Reshaping a nanobody against a plant hydrolase-like domain

The starting design was a 121-residue nanobody lying along a helix of its target, a KANL3/Tex30 alpha/beta hydrolase-like domain-containing protein from Glycine subgen. Soja. All structures and binding effects described here were computed rather than measured.

Target sequence: MVACMKDINVSAVVCLGYPLKGINGAVRDETLLQLTVPTKFVQGSKDALCPLEKLEATRKKMKVPNELHVIDGGDHSFKIGKKHLQANNSTQDEAEDVAVQAIAAFFFRSLEG

Starting nanobody: QVQLQESGGGLVQAGGSLRLSCAASGTSFKIFMSGWYRQAPGKEREFVAAILPDGRTKYADSVKGRFTISRDNAKNTVYLQMNSLKPEDTAVYYCAVLARLGRLPGLPFYWGQGTQVTVSS

Predicted complex (target, then binder):
Amino acid sequence: MVACMKDINVSAVVCLGYPLKGINGAVRDETLLQLTVPTKFVQGSKDALCPLEKLEATRKKMKVPNELHVIDGGDHSFKIGKKHLQANNSTQDEAEDVAVQAIAAFFFRSLEG
Amino acid sequence: QVQLQESGGGLVQAGGSLRLSCAASGTSFKIFMSGWYRQAPGKEREFVAAILPDGRTKYADSVKGRFTISRDNAKNTVYLQMNSLKPEDTAVYYCAVLARLGRLPGLPFYWGQGTQVTVSS
């Protein structure tokens, strides 16, 4: 999902679970490379549609400032396995709250004023 | 369910002061970024002030030096102290929070019902 807040003097984009791999497994980065505003990614580390190595390669080609928040153990829906949560003494809610805080910090830096 | 209830609006003469309050339920201003927006008749809603969980604040240029955002975590309440009010500050003021209620990527920006501020010249 790509979010742009036009109600609040913010020229920035947030990509939540960007599906970088398309049909046939080809990298789908054309739209990202055309972005003209600061961009933040939120991705699960186990998201099969967006291998982090491929996302890092795309981020290096992007001509806009960009940043990444990784949800450790998260799949394409950001769901984290129960064993992974137990091993890290964490919950799904806590992991997602941290991601929301990272998104908020990004928007805060992007607010005009 | 997130609920934001603004209060403290009213009619005030130019140069006067008002303090707005926003009490929240179903979310936490300690955890999530919150702020104030305003909308004058016939205009788009505009940013006024924001506060992060760590206490950092940011203001629209039009209100810097006159308005102060603050937070009381124990009361789960965000405030907007408005000093040196001008007729152009006349608007409905909305409390907002960038919060998580359900699963990501459902990340809505939640709004209160608004409180009217009218500044007479």

Residues are numbered sequentially along each chain, not by an antibody scheme. At the acidic end of the helix, the binder's CDR3 arginines R100 and R103 paired with the target's D93, E96 and D97. Binder residues F32, L98 and L107 covered the nonpolar middle, while M33 and several CDR2 side chains gathered around the target's F108. Each candidate was built on and compared with the best design so far, called the reference.

1. R100→Y/R103→Y, both in CDR3, made predicted binding far weaker. In the reference, R100 formed salt bridges with the target's D93 and D97, and R103 formed one with E96. Tyrosine has no positive charge, so losing these pairings was a plausible cause. The candidate could not be placed reliably on the target, which left its new contacts unknown.

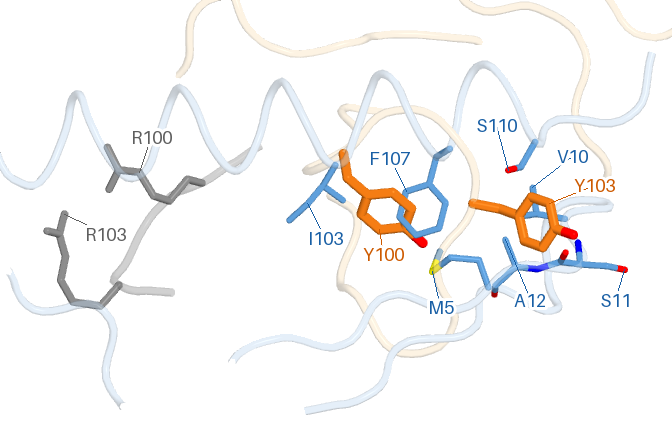
R100→Y/R103→Y is overlaid on the reference pose, with old side chains gray, new ones orange and target residues, including M5, I103 and F107, blue. Dashes in these pictures mark polar contacts in a single prediction; some don't hold up in repeat predictions, and the text doesn't count them.

2. With F32→G/A50→I/R103→L, one change in each CDR, predicted affinity decreased. Glycine removed the ring that had rested against the target's D97 and V100, and L103 gave up the salt bridge to E96, only grazing the target's S77. I50 kept the contact with target F108 and added L111. The losses probably outweighed that gain, though the separate effects could not be told apart.

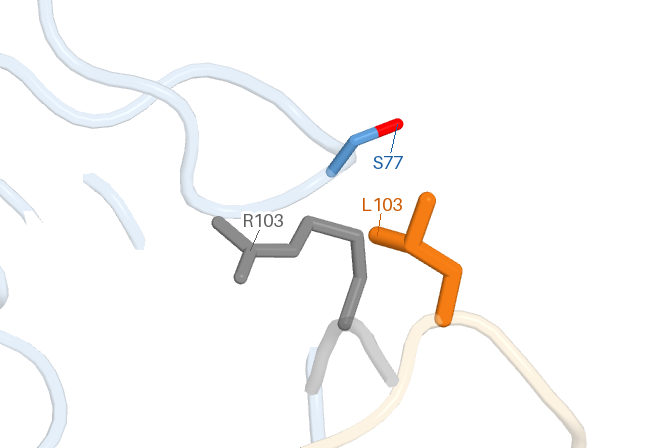
R103→L is shown near target S77, with the old binder overlaid on the new pose.

3. L107→E in CDR3 was far inferior by the score. The leucine had nestled against the target's I103, whereas glutamate only brushed M5. Nearby, the binder's L104 lost its packing against target F78 and E96, although other loop residues found new contacts. A charge was probably poorly tolerated on this nonpolar surface, where it would have to shed water with little in return.

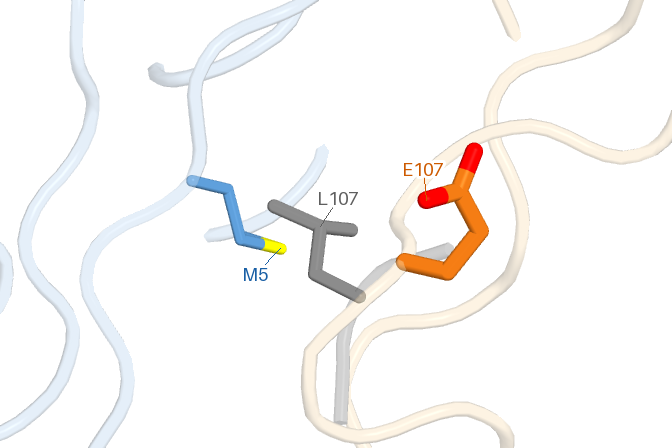
L107→E is shown near target M5, with the old binder overlaid on the new pose.

4. For L52→I/R100→L/L104→M, predicted affinity was lower. In CDR2, I52 still met the target's F108, and in CDR3, M104 kept the leucine's contacts while also reaching target A99 and V100. L100, however, lost the arginine's salt bridges and its hydrogen bond to the backbone of target D93. That loss seemed the likeliest cause, but it was not tested alone.

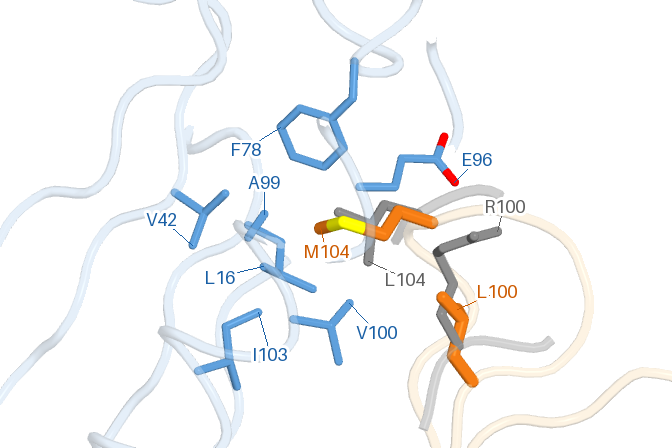
L104→M and R100→L are shown with target residues including F78, E96, A99 and V100.

5. The CDR2 pair R56→D/Y59→V sharply decreased predicted affinity. R56 had lain against the target's F108, while the short, charged aspartate made only glancing contact with R109. Valine lost the tyrosine's faint touch on target G113. The whole nanobody also sat differently, so the result could not be traced to a single contact.

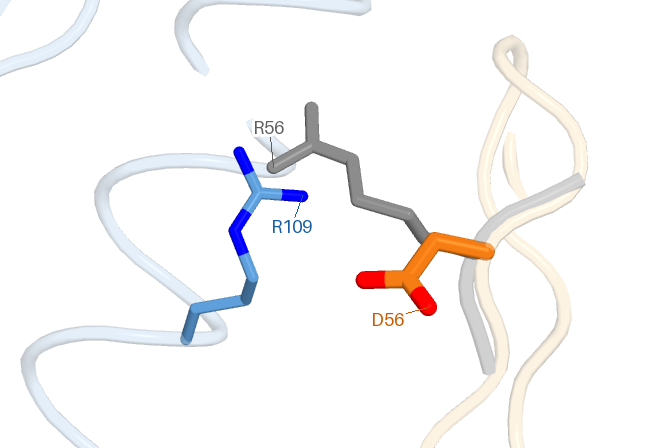
R56→D is shown near target R109, with the old binder overlaid on the new pose.

6. After L98→M, at the base of CDR3, predicted binding was much weaker. The leucine had fitted against the target's A104 and F107, and the candidate yielded no trustworthy binding arrangement to compare with it. Both side chains are hydrophobic, so the site may have depended on leucine's compact, branched shape.

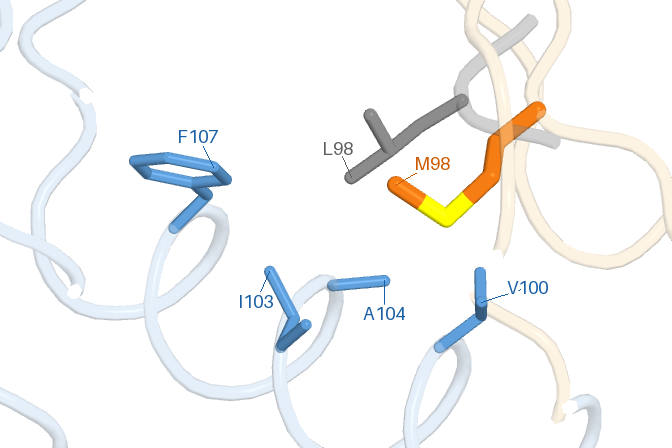
L98→M is overlaid on the reference pose beside target V100, I103, A104 and F107.

7. F32→Y/P53→S increased predicted affinity, and this candidate became the reference. In CDR1, tyrosine kept the ring against the target's D97 and V100, reached Q101 and added a hydrogen bond to D97. Position 53 in CDR2 had no lasting target contact before or after, although its neighbor L52 now met target A105. The new hydroxyl was an attractive explanation, but removing the proline may also have helped.

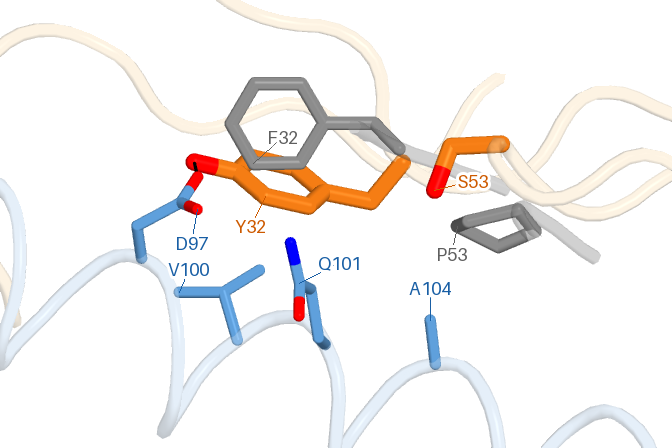
F32→Y/P53→S is shown with target D97, V100, Q101 and A104.

8. Y32→W/R103→T/F109→Y was inferior to the new reference by the score. Tryptophan covered the same target residues as tyrosine but lost the hydrogen bond to D97. Threonine still touched target E96 without forming a salt bridge. In CDR3, F109 had contacted the target's M5, I8 and F107, whereas Y109 only skimmed M5. Any of these losses could have contributed, and new contacts elsewhere did not make up the difference.

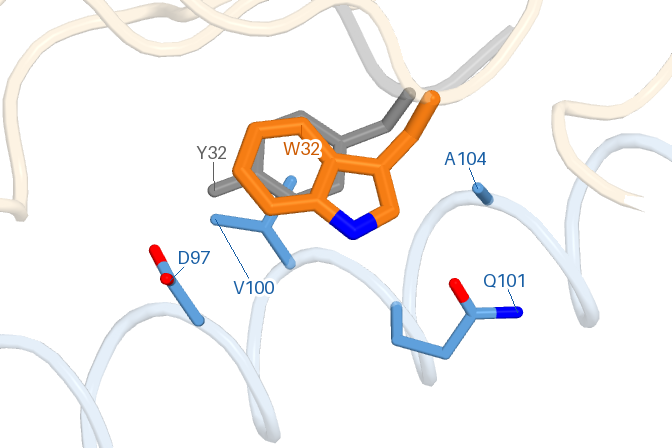
Y32→W is shown with target D97, V100, Q101 and A104.

9. With M33→L in CDR1, predicted binding was stronger, and the change was carried forward. Both side chains leaned on the target's F108, and no new contact appeared to explain the gain. Leucine has fewer rotatable bonds than methionine, so it may have settled against the ring at a smaller cost in flexibility.

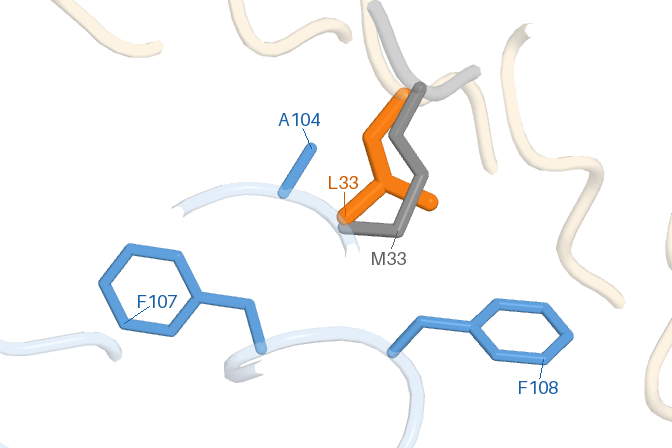
M33→L is shown with target A104, F107 and F108.

10. S28→G/G106→N/P108→N gave higher predicted affinity, and all three changes joined the reference. Positions 28 in CDR1 and 106 in CDR3 made no persistent target contact in either form. The binder's N108 lightly touched target M5, and L107 gained packing there, while K58 lost a hydrogen bond to the backbone of target R109. A subtle adjustment of the loops was possible, but the contacts offered no clear explanation.

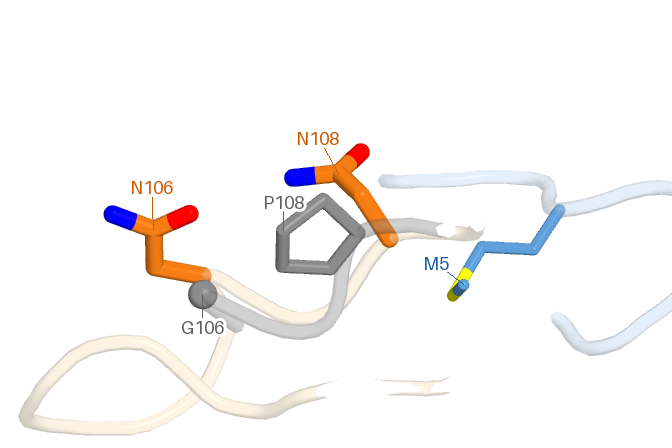
P108→N and G106→N are shown with target M5.

11. L107→I left predicted affinity about the same, so the reference kept its leucine. Isoleucine preserved the contacts with the target's M5, V100 and I103 and added L16. This patch appeared to accept either branching pattern, and the extra contact brought no evident benefit.

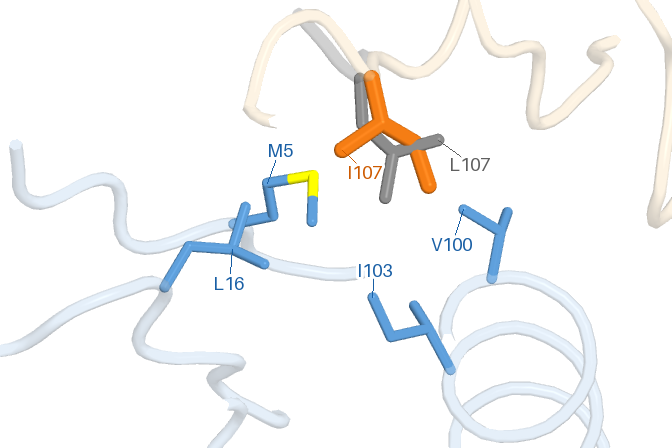
L107→I is shown with target M5, L16, V100 and I103.

12. T57→V in CDR2 was comparable by the score and was not adopted. Threonine and valine are similar in shape, and each made only marginal contact with the target's F108. The hydroxyl seemed to matter little, as did the contact between binder P105 and target M1 that this candidate lost.

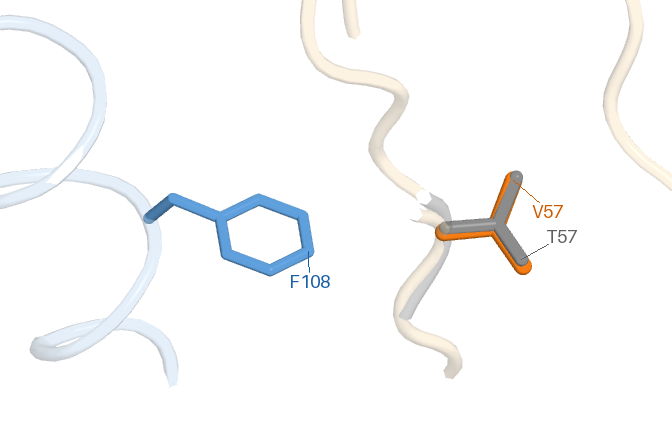
T57→V is shown with target F108.

13. Following P105→G in CDR3, predicted binding was essentially unchanged, and proline stayed. It had rested on the target's M1 and L16, while glycine made no consistent contact. The binder's R103 and L104 also lost some packing, but R100 gained a salt bridge to target D97. Either these shifts balanced out or the proline's contacts contributed little.

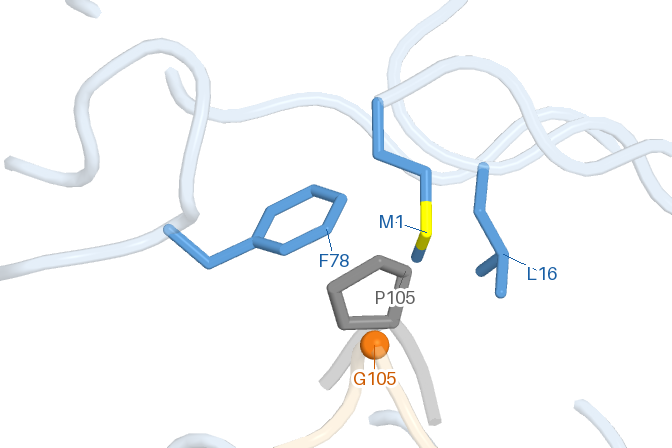
P105→G is shown with target M1, L16 and F78.

14. L33→W/L104→V/L107→I lowered predicted affinity. The bulky tryptophan reached beyond the target's F108 to I8 and L111. The shorter V104 kept its backbone hydrogen bond to target E96 but lost V100, and I107 no longer reached target I103. Since L107→I alone had been neutral, crowding at position 33, reduced reach at 104 or the combination was the more likely cause.

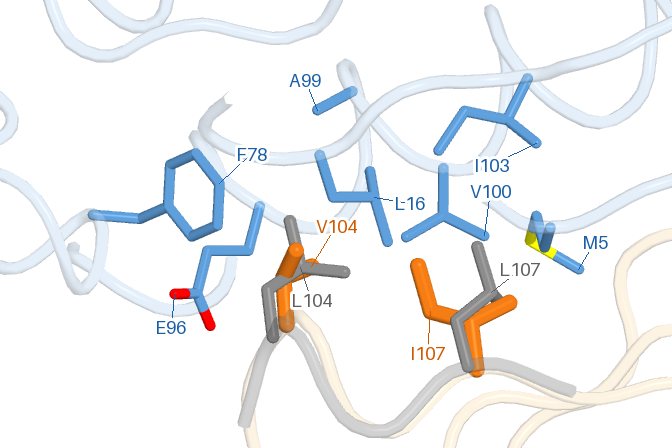
L104→V and L107→I are shown with target residues including M5, F78, E96, V100 and I103.

15. For R56→V, predicted affinity held level, and the reference was retained. Valine lay against the target's F108 as arginine had, although the binder's L52 lost touch with target A105. Position 56 therefore seemed to need no positive charge. The drop in candidate 5 more likely came from introducing aspartate, replacing Y59 or both.

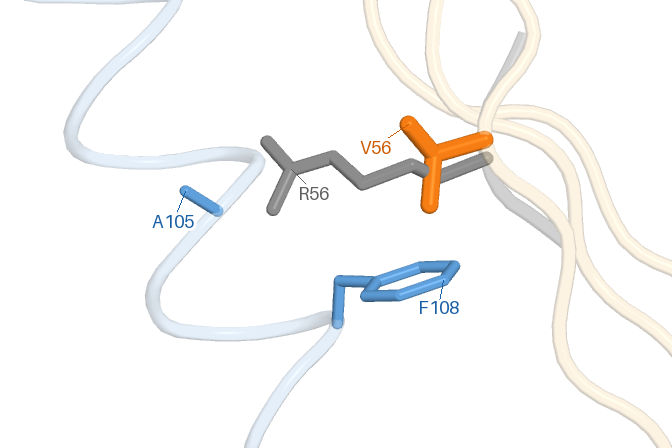
R56→V is shown with target A105 and F108.

16. L107→V was on a par with the reference by the score and was not kept. Valine still met the target's M5 and V100 but fell short of I103, which the binder's L98 now contacted. Together with the isoleucine and glutamate results, this suggested that nonpolar character mattered more here than exact size.

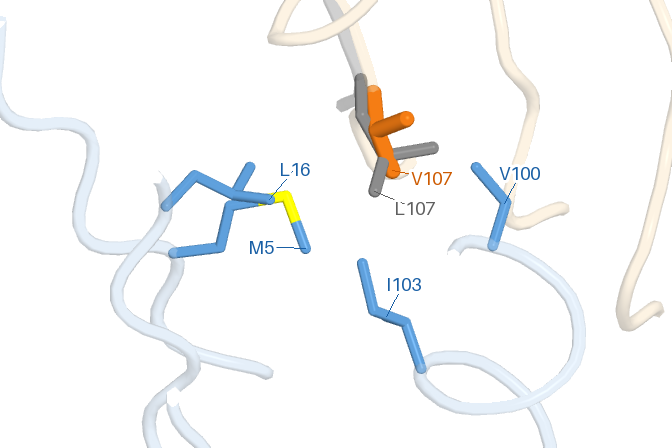
L107→V is shown with target M5, L16, V100 and I103.

The best design overall was candidate 10, which carried S28→G/F32→Y/M33→L/P53→S/G106→N/P108→N relative to the start. Its predicted binding was far stronger than the starting nanobody's, and its interface was modelled with confidence.

Final nanobody: QVQLQESGGGLVQAGGSLRLSCAASGTGFKIYLSGWYRQAPGKEREFVAAILSDGRTKYADSVKGRFTISRDNAKNTVYLQMNSLKPEDTAVYYCAVLARLGRLPNLNFYWGQGTQVTVSS

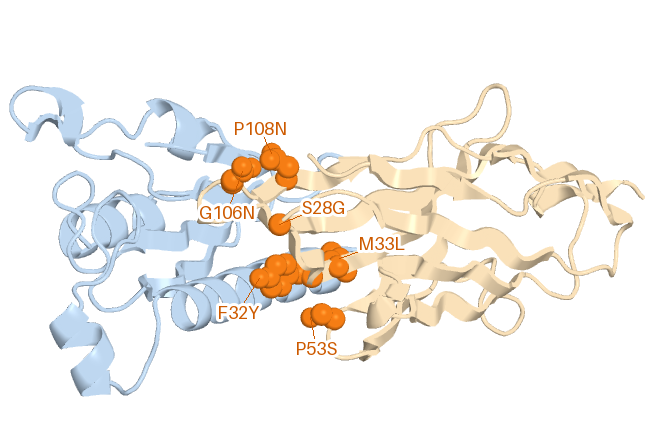
The final complex is shown with the target pale blue, the binder pale orange and the side chains that differ from the start as orange spheres.

The predictions favored a binder that followed the chemistry of the target helix from its acidic end to its hydrophobic one. At the acidic end they favored positive side chains: the binder's K30 paired with target D97, R100 with D93 and E96, and R103 with E96. Every candidate that replaced R100 or R103 fared worse, although each carried other changes too. Tyrosine at binder position 32 appeared to suit the boundary, offering a ring to target V100 and a hydrogen bond to D97.

Over the nonpolar surface, the predictions favored branched aliphatic side chains. Leucine was preferred to methionine at binder position 33, against target F108, and especially at 98, against A104 and F107. Position 107 accepted leucine, isoleucine or valine. The binder's A50, L52, R56 and K58 completed the cluster around target F108, L104 and F109 met target F78 and F107 respectively, and framework residues Y37, F47 and W111 covered target I8 and L111.

The clearest things to avoid, by these predictions, were a negative charge at binder position 107 and methionine at 98. Combined changes also argued against removing the arginines at 100 and 103 or pairing aspartate at 56 with valine at 59. Extra contacts alone did not reliably raise predicted affinity, which seemed to depend more on matching charge and shape at each site.